Side-chain swaps in an antibody Fv directed at a PTS EIIB domain

A binder for this site has to meet two chemical demands at once: it must cover exposed tyrosine, methionine and leucine side chains, and it must accommodate the lysines, arginine and glutamates beside them. Nonpolar surfaces gain from being shielded from water, whereas charged groups are costly to bury without a partner. The site belongs to a PTS EIIB type-3 domain-containing protein from Massilimicrobiota, and the binder is an antibody Fv. No experiment stands behind the structures or binding outcomes described here; all are predictions.

Target sequence: MFNVIVCCTSGMSSNLLASKMNKLILSKNYHISLHVCGLYMLETGLKVKPDIILLTPYVKYARRKIERLYKDIPILDISMEEYGTMDVEEILDRIWKELSQK

Starting Fv: VH: EVQLQQSGAELVRPGSSVKISCKGSGYDSDKVLMNWVKQRPGQGLEWIGQILPKYGVVNYNGKFKGKATLTADKSSSTAYMQLSSLTSEDSAVYFCASSYVDGPGELRFWGQGTSVTVSS VL: DIVLTQSPASLTVSLGQRATISCRASESVTFDDDVLLHWYQQKPGQPPKLLIYRGSNLESGIPARFSGSGSRTDFTLTINPVEADDVATYYCQQTFQEPPTFGGGTKLEIK

In silico complex, binder last:
């Protein structure tokens, strides 16, 4: 079971994206547990150890600081197009490609 | 330079709806978030929500869910906020204000404000 | 929601004096060394205008007599020297956690 974090300005702003991603995760039988969080949760502590962190466009400005806090964790940027069109298939394909490189 | 022009003042009855427009220029619709802010007379500022105009993706302050509806027409560079089921608590000046999508959220460019008065 | 408490609620100063406005957050609004607190000026009948972003960065076109400082929960806007044009209400805003919230405002008046 891989822990995938979706970081946005808050957990509420990513609910639609997360819902669509979870639906696809189940249909493809991926062993992924999806967690949505705001930026402050990355600093104060996550309840799980992340295997990968995804940044929505809204928190991309903080990428460098997130890299310092999570040096050994892959970080992927969700593009504006992926986010705006809710292209969860492309997002999940990128996630799985990164996780399968272990 | 980013410029935001809002629609004119509204005097409306309780229970009705109102739709405020915010026409922008000088920005790319996929690089800017259009935010809406409420200011009641003699009171502070409240963030209502934001919209990404190109894709219509909206994020609301939970306090305003069901009260405010944000939309955008990218072809006219115009964002809209509709307020429903109006009460005296909705009498305020409403601002649109832009922030950069990939920035930390500060509101850089503001419309002139739209006064909404809900009268009995 | 993060509550921002500004003090004082109103402030009267003489021309040429220093004005100091405080904003205290109920929780830290700093991510690592990045301060997500901003300052706005609002004159009567006008929209707010961005003065300072990310704690201490002066917005383009704003006079250097405005400055911001602070970290985590305690922040200060300083106006030095105060000029007649500075009569306004000043607001702090955090964008660290949704919903973004504003302080209650500080009215600045000239003697």
């Amino acid at each position: 079971m891989f822990n995938v974090i979706v970081c946005c300005t808050s957990g509420m702003s990513s609910n639609l994206l997360a819902s669509k991603m979870n639906k696809l995760i189940l249909s493809k039988n991926y062993h992924i547990s999806l967690h949505v969080c705001g930026l402050y949760m990355l600093e104060t502590g996550l309840k799980v150890k992340p295997d990968i962190i995804l940044l929505t466009p809204y928190v991309k400005y903080a990428r460098r600081k997130i890299e310092r806090l999570y040096k050994d964790i892959p970080i992927l940027d969700i593009s504006m197009e992926e986010y705006g069109t809710m292209d969860v298939e492309e997002i999940l394909d990128r996630i799985w490609k990164e996780l399968s490189q272990k | 330079e980013v410029q935001l022009q809002q629609s004119g003042a509204e005097l409306v009855r309780p229970g009705s709806s109102v739709k405020i427009s915010c026409k922008g220029s000088g920005y790319d619709s996929d690089k800017v978030l259009m935010n809406w802010v409420k200011q009641r007379p003699g009171q502070g500022l409240e963030w209502i929500g934001q919209i990404l105009p190109k894709y219509g993706v909206v994020n609301y302050n939970g306090k305003f869910k069901g009260k405010a509806t944000l939309t955008a027409d990218k072809s006219s560079s115009t964002a809209y906020m509709q307020l429903s089921s109006l009460t005296s608590e909705d009498s305020a000046v409403y601002f649109c204000a832009s922030s950069y999508v990939d920035g930390p959220g500060e509101l850089r460019f503001w419309g002139q404000g739209t006064s909404v008065t809900v009268s009995s | 929601d993060i509550v921002l408490t500004q003090s004082p609620a109103s402030l009267t100063v003489s021309l040429g004096q220093r004005a100091t406005i405080s904003c205290r957050a109920s929780e830290s609004v700093t991510f690592d060394d990045d301060v997500l607190l901003h300052w706005y000026q609002q004159k009567p009948g006008q929209p707010p205008k961005l003065l300072i972003y990310r704690g201490s960065n002066l917005e383009s076109g704003i006079p250097a007599r405005f400055s911001g400082s602070g970290s985590r929960t305690d922040f200060t806007l300083t106006i030095n020297p105060v000029e007649a044009d500075d009569v306004a209400t000043y607001y702090c805003q955090q964008t660290f956690q949704e919903p973004p919230t504003f302080g209650g405002g500080t009215k600045l008046e000239i003697k």

Binder residues carry the prefix H: or L: for the heavy or light chain, and residues without a prefix belong to the target. Numbering is sequential along each chain and follows no antibody convention. Each trial alters the template, meaning the best design so far, and is compared with it.

In the starting model, the heavy chain covers Pro57, Tyr58, Tyr61 and the helical stretch from Met80 to Thr85. CDR-L1 lies against the helices bearing Leu39 and Lys65, while CDR-L3 meets Tyr40 and the loop residues Thr9 and Ser10.

Trial 1 makes the swap H:Pro104Phe in CDR-H3, and predicted affinity decreases sharply. The proline rests against Tyr61, but the variant cannot be placed reliably on the target, so its contacts are unknown. Although phenylalanine can stack with tyrosine, this position may depend on the compact ring of proline or the restraint it puts on the loop.

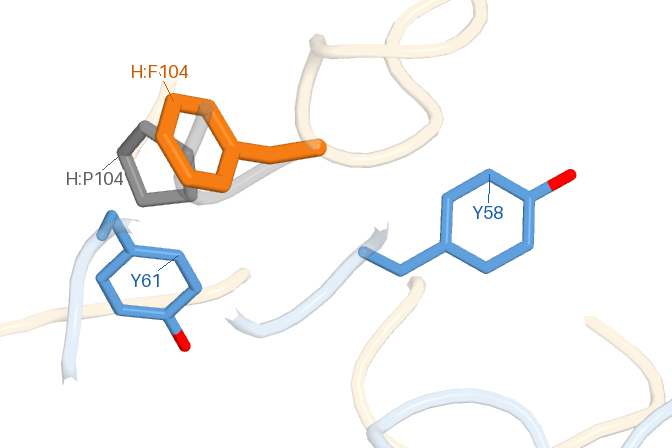
H:Pro104Phe is shown with the old side chain in gray, the new one in orange, and target residues Tyr58 and Tyr61 in blue. Here and below, any dashes link polar atoms that lie close in one sampled model; some don't hold up in repeat predictions, and the text doesn't count them.

In trial 2, H:Asp102Ile, also in CDR-H3, underperforms in silico. The aspartate only grazes Pro57 and Tyr61, and no dependable binding geometry emerges for the isoleucine. So little contact explains little, though a nonpolar side chain may be ill suited to a partly exposed position.

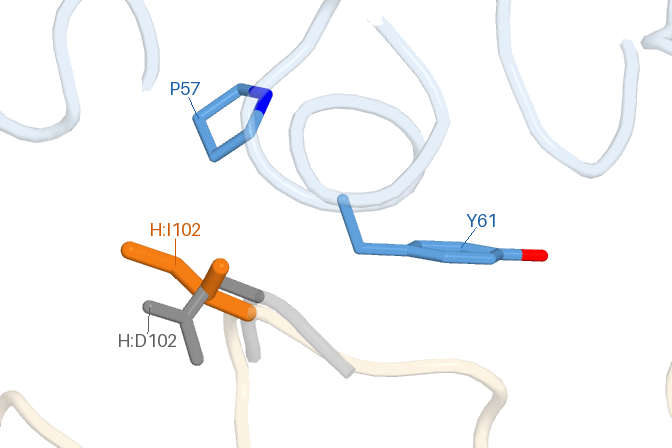
H:Asp102Ile is shown beside target residues Pro57 and Tyr61.

Trial 3 combines H:Asp30Leu/L:Phe96Asn and gives a large predicted loss. In the template, H:Asp30 of CDR-H1 lies at the fringe of Met80, and L:Phe96 of CDR-L3 leans on Tyr40. The variant's placement is uncertain. Losing the aromatic contact is a plausible cause, but the effects of the two swaps cannot be separated.

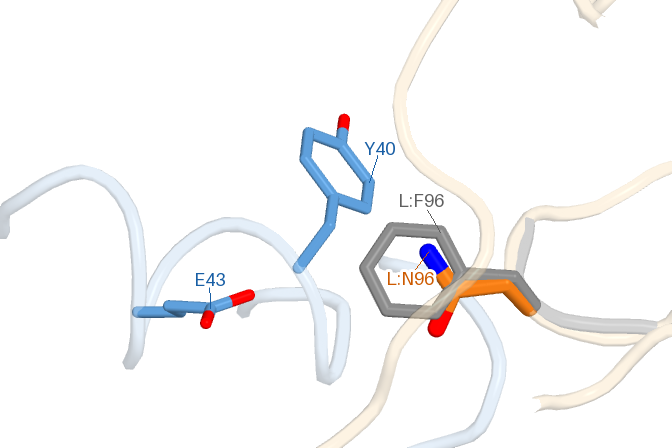
L:Phe96Asn is overlaid on the template's pose, with target residues Tyr40 and Glu43.

With L:Phe31Met/L:Asp32Glu, trial 4 yields a much poorer predicted binder. Both positions lie in CDR-L1. L:Phe31 nestles among Leu39, Glu43, Ala62, Lys65, Ile66 and Leu69, while L:Asp32 makes a backbone hydrogen bond to Glu43, touches Lys65 and forms a salt bridge with Arg68. No trustworthy complex is obtained for the variant. The swaps preserve hydrophobicity and charge respectively, which suggests that shape matters at one or both positions.

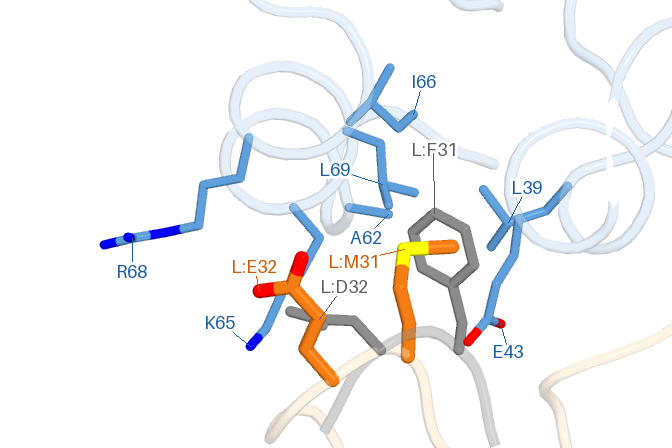
L:Phe31Met/L:Asp32Glu is shown among target residues including Leu39, Glu43, Lys65, Arg68 and Leu69.

Trial 5 introduces L:Asp32Lys, which is expected to make a far weaker binder. The swap replaces the acidic partner of Arg68 with a positive charge, at a position that also adjoins Lys65. Repulsion is a likely explanation, although the variant's model is too uncertain to show it.

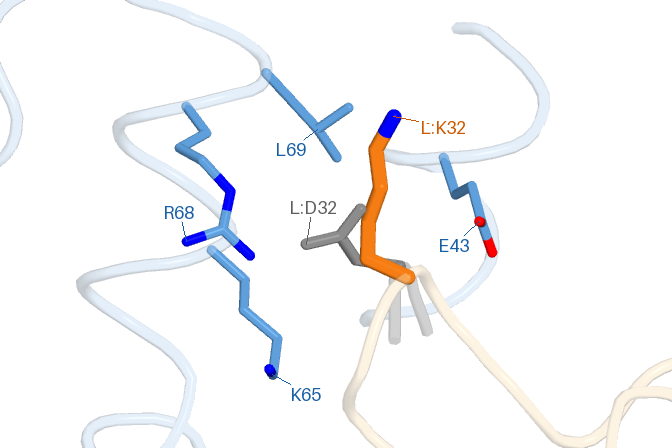
L:Asp32Lys is superimposed on the template's pose near target residues Glu43, Lys65, Arg68 and Leu69.

H:Tyr55Leu, in CDR-H2, underperforms heavily in silico in trial 6. The tyrosine spreads across Met80, Gly84 and Thr85, whereas the leucine variant has no well-defined position on the target. Glycine leaves the helix backbone exposed, and a flat ring probably covers such a surface better than a branched aliphatic group.

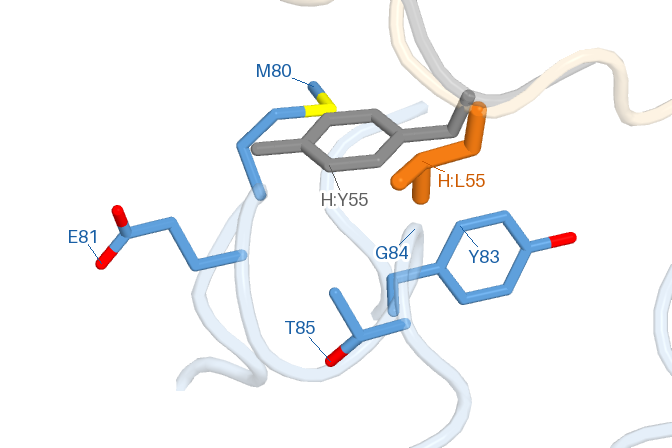
H:Tyr55Leu is laid onto the template's pose, with target residues Met80, Glu81, Tyr83, Gly84 and Thr85.

Trial 7 tests L:Gln97Leu in CDR-L3, and the predicted loss is large. The glutamine lies against Tyr40; where the leucine would sit is unresolved. Since the two are similar in size, the polar amide or the slimmer stem of glutamine may be what suits this position.

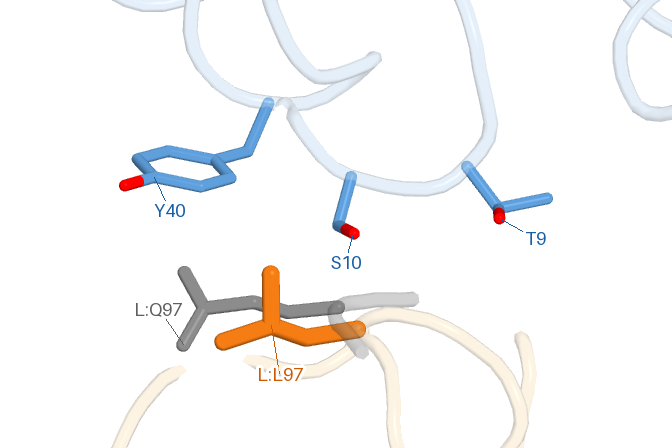
L:Gln97Leu is shown with target residues Thr9, Ser10 and Tyr40.

Trial 8 tests H:Asp102Glu, and predicted affinity increases. Where the aspartate merely brushes Pro57 and Tyr61, the glutamate lies against Lys60 and forms a salt bridge with it. The extra methylene appears to bring the carboxylate within reach of the lysine. This reading also fits the isoleucine of trial 2, which has no charge to offer. H:Glu102 is carried forward in the template.

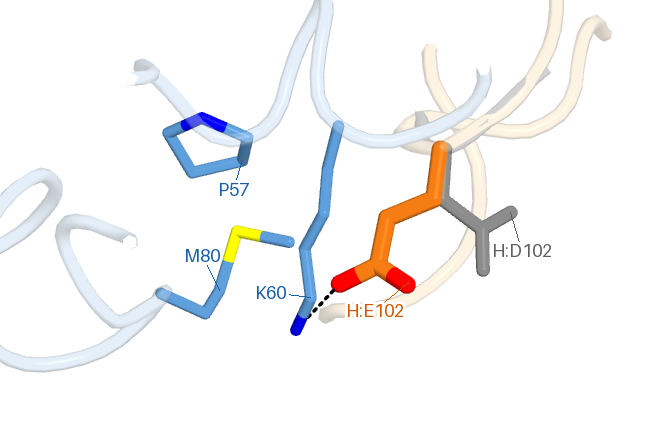
H:Asp102Glu is shown with target residues Pro57, Lys60 and Met80.

In trial 9, L:Phe31Met alone produces a much poorer predicted binder. The template's ring sits among Leu39, Glu43, Lys65, Ile66 and Leu69, and with methionine no convincing bound arrangement is found. A flexible thioether probably fills this recess less well than a broad, rigid ring. This swap could account for the result of trial 4 by itself, leaving the effect of L:Asp32Glu unknown.

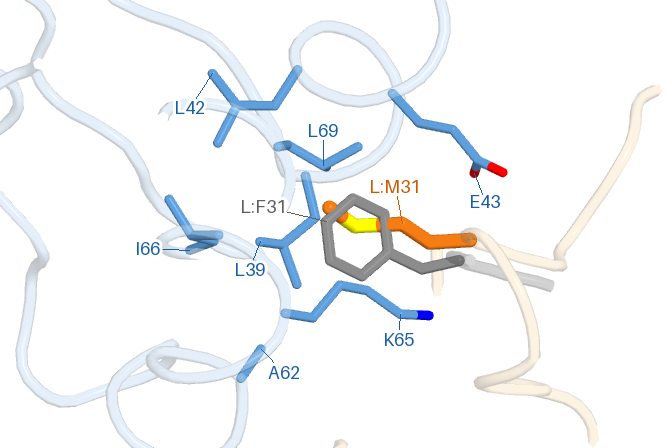
L:Phe31Met is shown among target residues Leu39, Leu42, Glu43, Ala62, Lys65, Ile66 and Leu69.

Trial 10 places H:Leu33Trp in CDR-H1, and predicted affinity decreases steeply. The leucine contacts Tyr58, while the contacts of the tryptophan cannot be assigned with confidence. The indole may simply be too large for the space between that tyrosine and the neighboring binder loops.

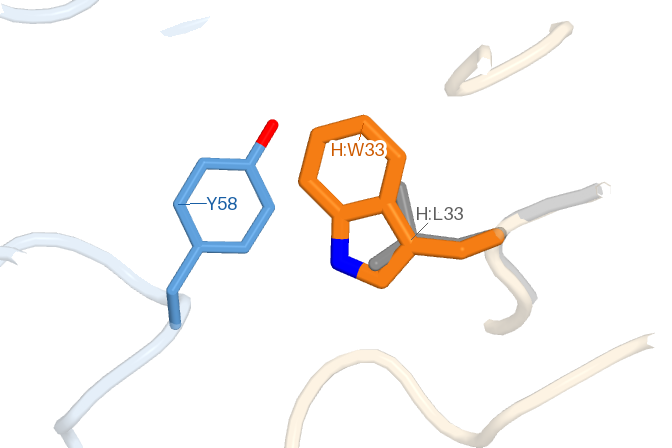
H:Leu33Trp is overlaid on the template's pose beside target residue Tyr58.

The pair H:Val57Ile/H:Gly103Asn, in trial 11, strongly underperforms in silico. H:Val57 in CDR-H2 rests on Tyr83 and Gly84, and H:Gly103 in CDR-H3 skims Tyr58 and Tyr61. Both swaps add bulk, but the variant lacks a reliable model, and this trial alone cannot say which is responsible.

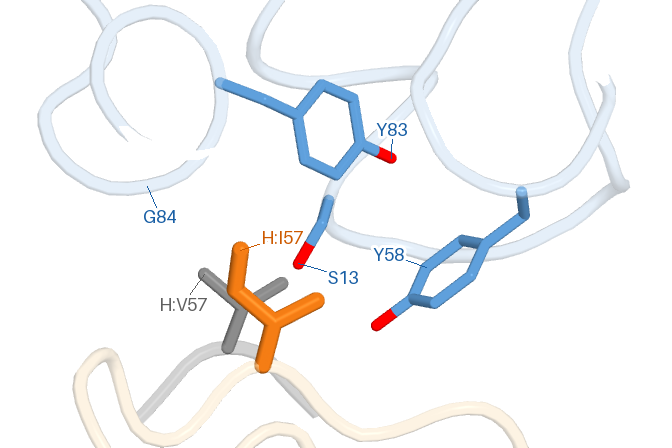
H:Val57Ile is shown with target residues Ser13, Tyr58, Tyr83 and Gly84.

Trial 12 makes H:Tyr55Val, and the variant is expected to be a much weaker binder. The ring that covers Met80, Gly84 and Thr85 is removed, and the mode of binding becomes uncertain. Valine and leucine both fare badly here, which supports the inference that hydrophobicity cannot replace the reach, flat face or hydroxyl of tyrosine.

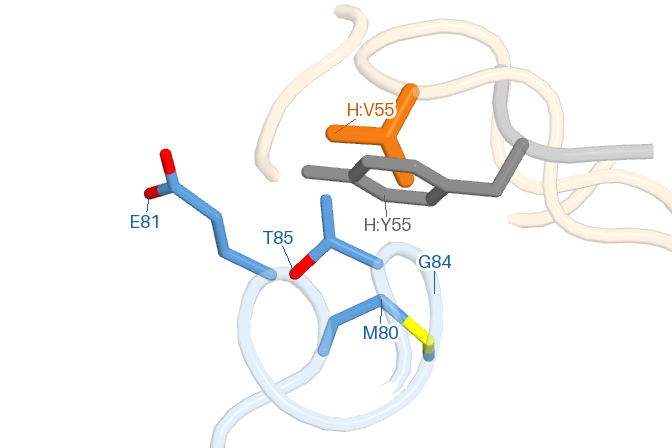
H:Tyr55Val is shown with target residues Met80, Glu81, Gly84 and Thr85.

Trial 13 applies H:Gly103Asn by itself and brings a large predicted loss. The glycine's marginal contacts with Tyr58 and Tyr61 do not explain this, and the asparagine variant cannot be positioned with any certainty. CDR-H3 may need a backbone conformation that favors glycine, or may lack room for a side chain here. The swap is sufficient to account for the outcome of trial 11.

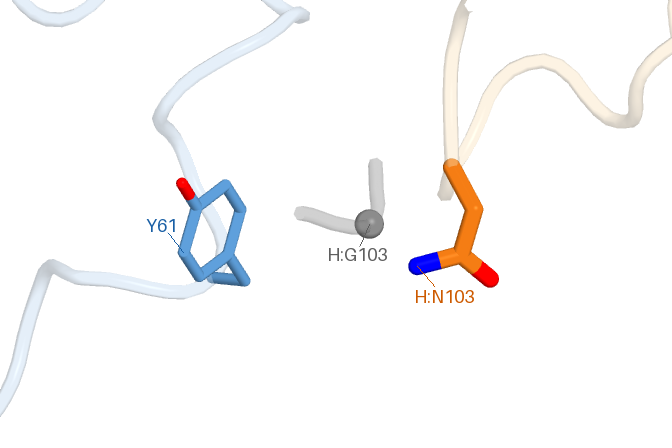
H:Gly103Asn is shown beside target residue Tyr61.

Trial 14 combines H:Val57Ile/L:Thr95Phe and gives a large predicted gain. The isoleucine contacts Tyr83 and Gly84 just as the valine does, and neither L:Thr95 nor L:Phe95, in CDR-L3, touches the target consistently. Elsewhere, H:Asn59 gains a hydrogen bond to the backbone of Ser13, H:Glu102 meets Pro57, and L:Asp32 settles against Lys65, while H:Tyr55 loses contact with Met80. These scattered changes suggest a small reseating of the Fv, perhaps through altered packing within the binder. Neither swap is tested alone, so neither can take the credit, and both enter the template.

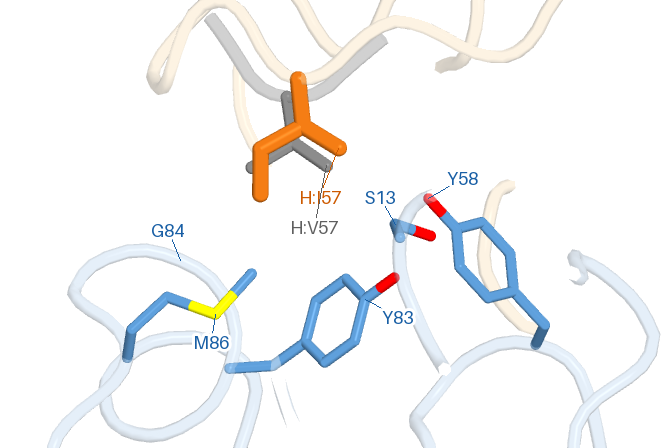
H:Val57Ile is shown with target residues Ser13, Tyr58, Tyr83, Gly84 and Met86.

In trial 15, H:Leu52Trp in CDR-H2 outperforms the template in silico. The leucine by now scarcely reaches Met80, whereas the tryptophan packs against it. H:Lys31 and H:Glu102 also gain contact with Met80, although H:Val101 loses Pro57. Methionine associates favorably with aromatic faces, and the indole probably fills space that leucine leaves open. The swap is retained.

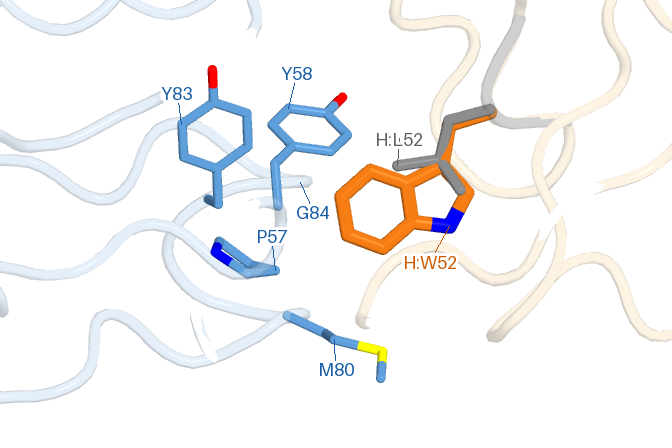
H:Leu52Trp is shown with target residues Pro57, Tyr58, Met80, Tyr83 and Gly84.

The best design overall carries H:Leu52Trp/H:Val57Ile/H:Asp102Glu/L:Thr95Phe. It is a far better predicted binder than the starting Fv, and its interface is modelled with confidence.

Final Fv: VH: EVQLQQSGAELVRPGSSVKISCKGSGYDSDKVLMNWVKQRPGQGLEWIGQIWPKYGIVNYNGKFKGKATLTADKSSSTAYMQLSSLTSEDSAVYFCASSYVEGPGELRFWGQGTSVTVSS VL: DIVLTQSPASLTVSLGQRATISCRASESVTFDDDVLLHWYQQKPGQPPKLLIYRGSNLESGIPARFSGSGSRTDFTLTINPVEADDVATYYCQQFFQEPPTFGGGTKLEIK

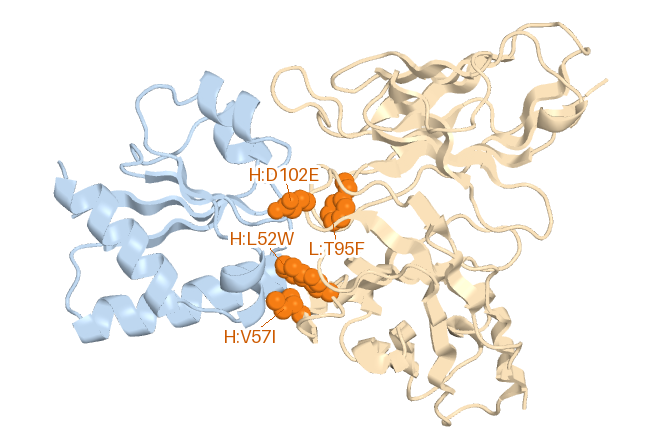
The final complex is shown with the target in pale blue, the binder in pale orange, and the side chains that differ from the start as orange spheres.

Taken together, the predictions favor aromatic side chains on this target's helical surfaces: L:Phe31 in the recess lined by Leu39, Ile66 and Leu69, H:Tyr55 over Gly84 and Thr85, and H:Trp52 against Met80. They favor acids opposite its basic residues, with H:Glu102 long enough to reach Lys60 and L:Asp32 paired with Arg68; the untested L:Asp33 likewise pairs with Lys65. Around Tyr58 and Tyr61 they prefer the compact H:Leu33, H:Gly103 and H:Pro104 to the larger replacements tried. Tyr40 is covered by L:Phe96 and L:Gln97, and H:Ile57 and L:Phe95 are favored as a pair. The changes to avoid, by the same predictions, are replacing the rings of L:Phe31 or H:Tyr55 with nonaromatic groups, putting a positive charge opposite Arg68, adding bulk beside Tyr58 and Tyr61, and exchanging the polar side chains at H:102 or L:97 for aliphatic ones.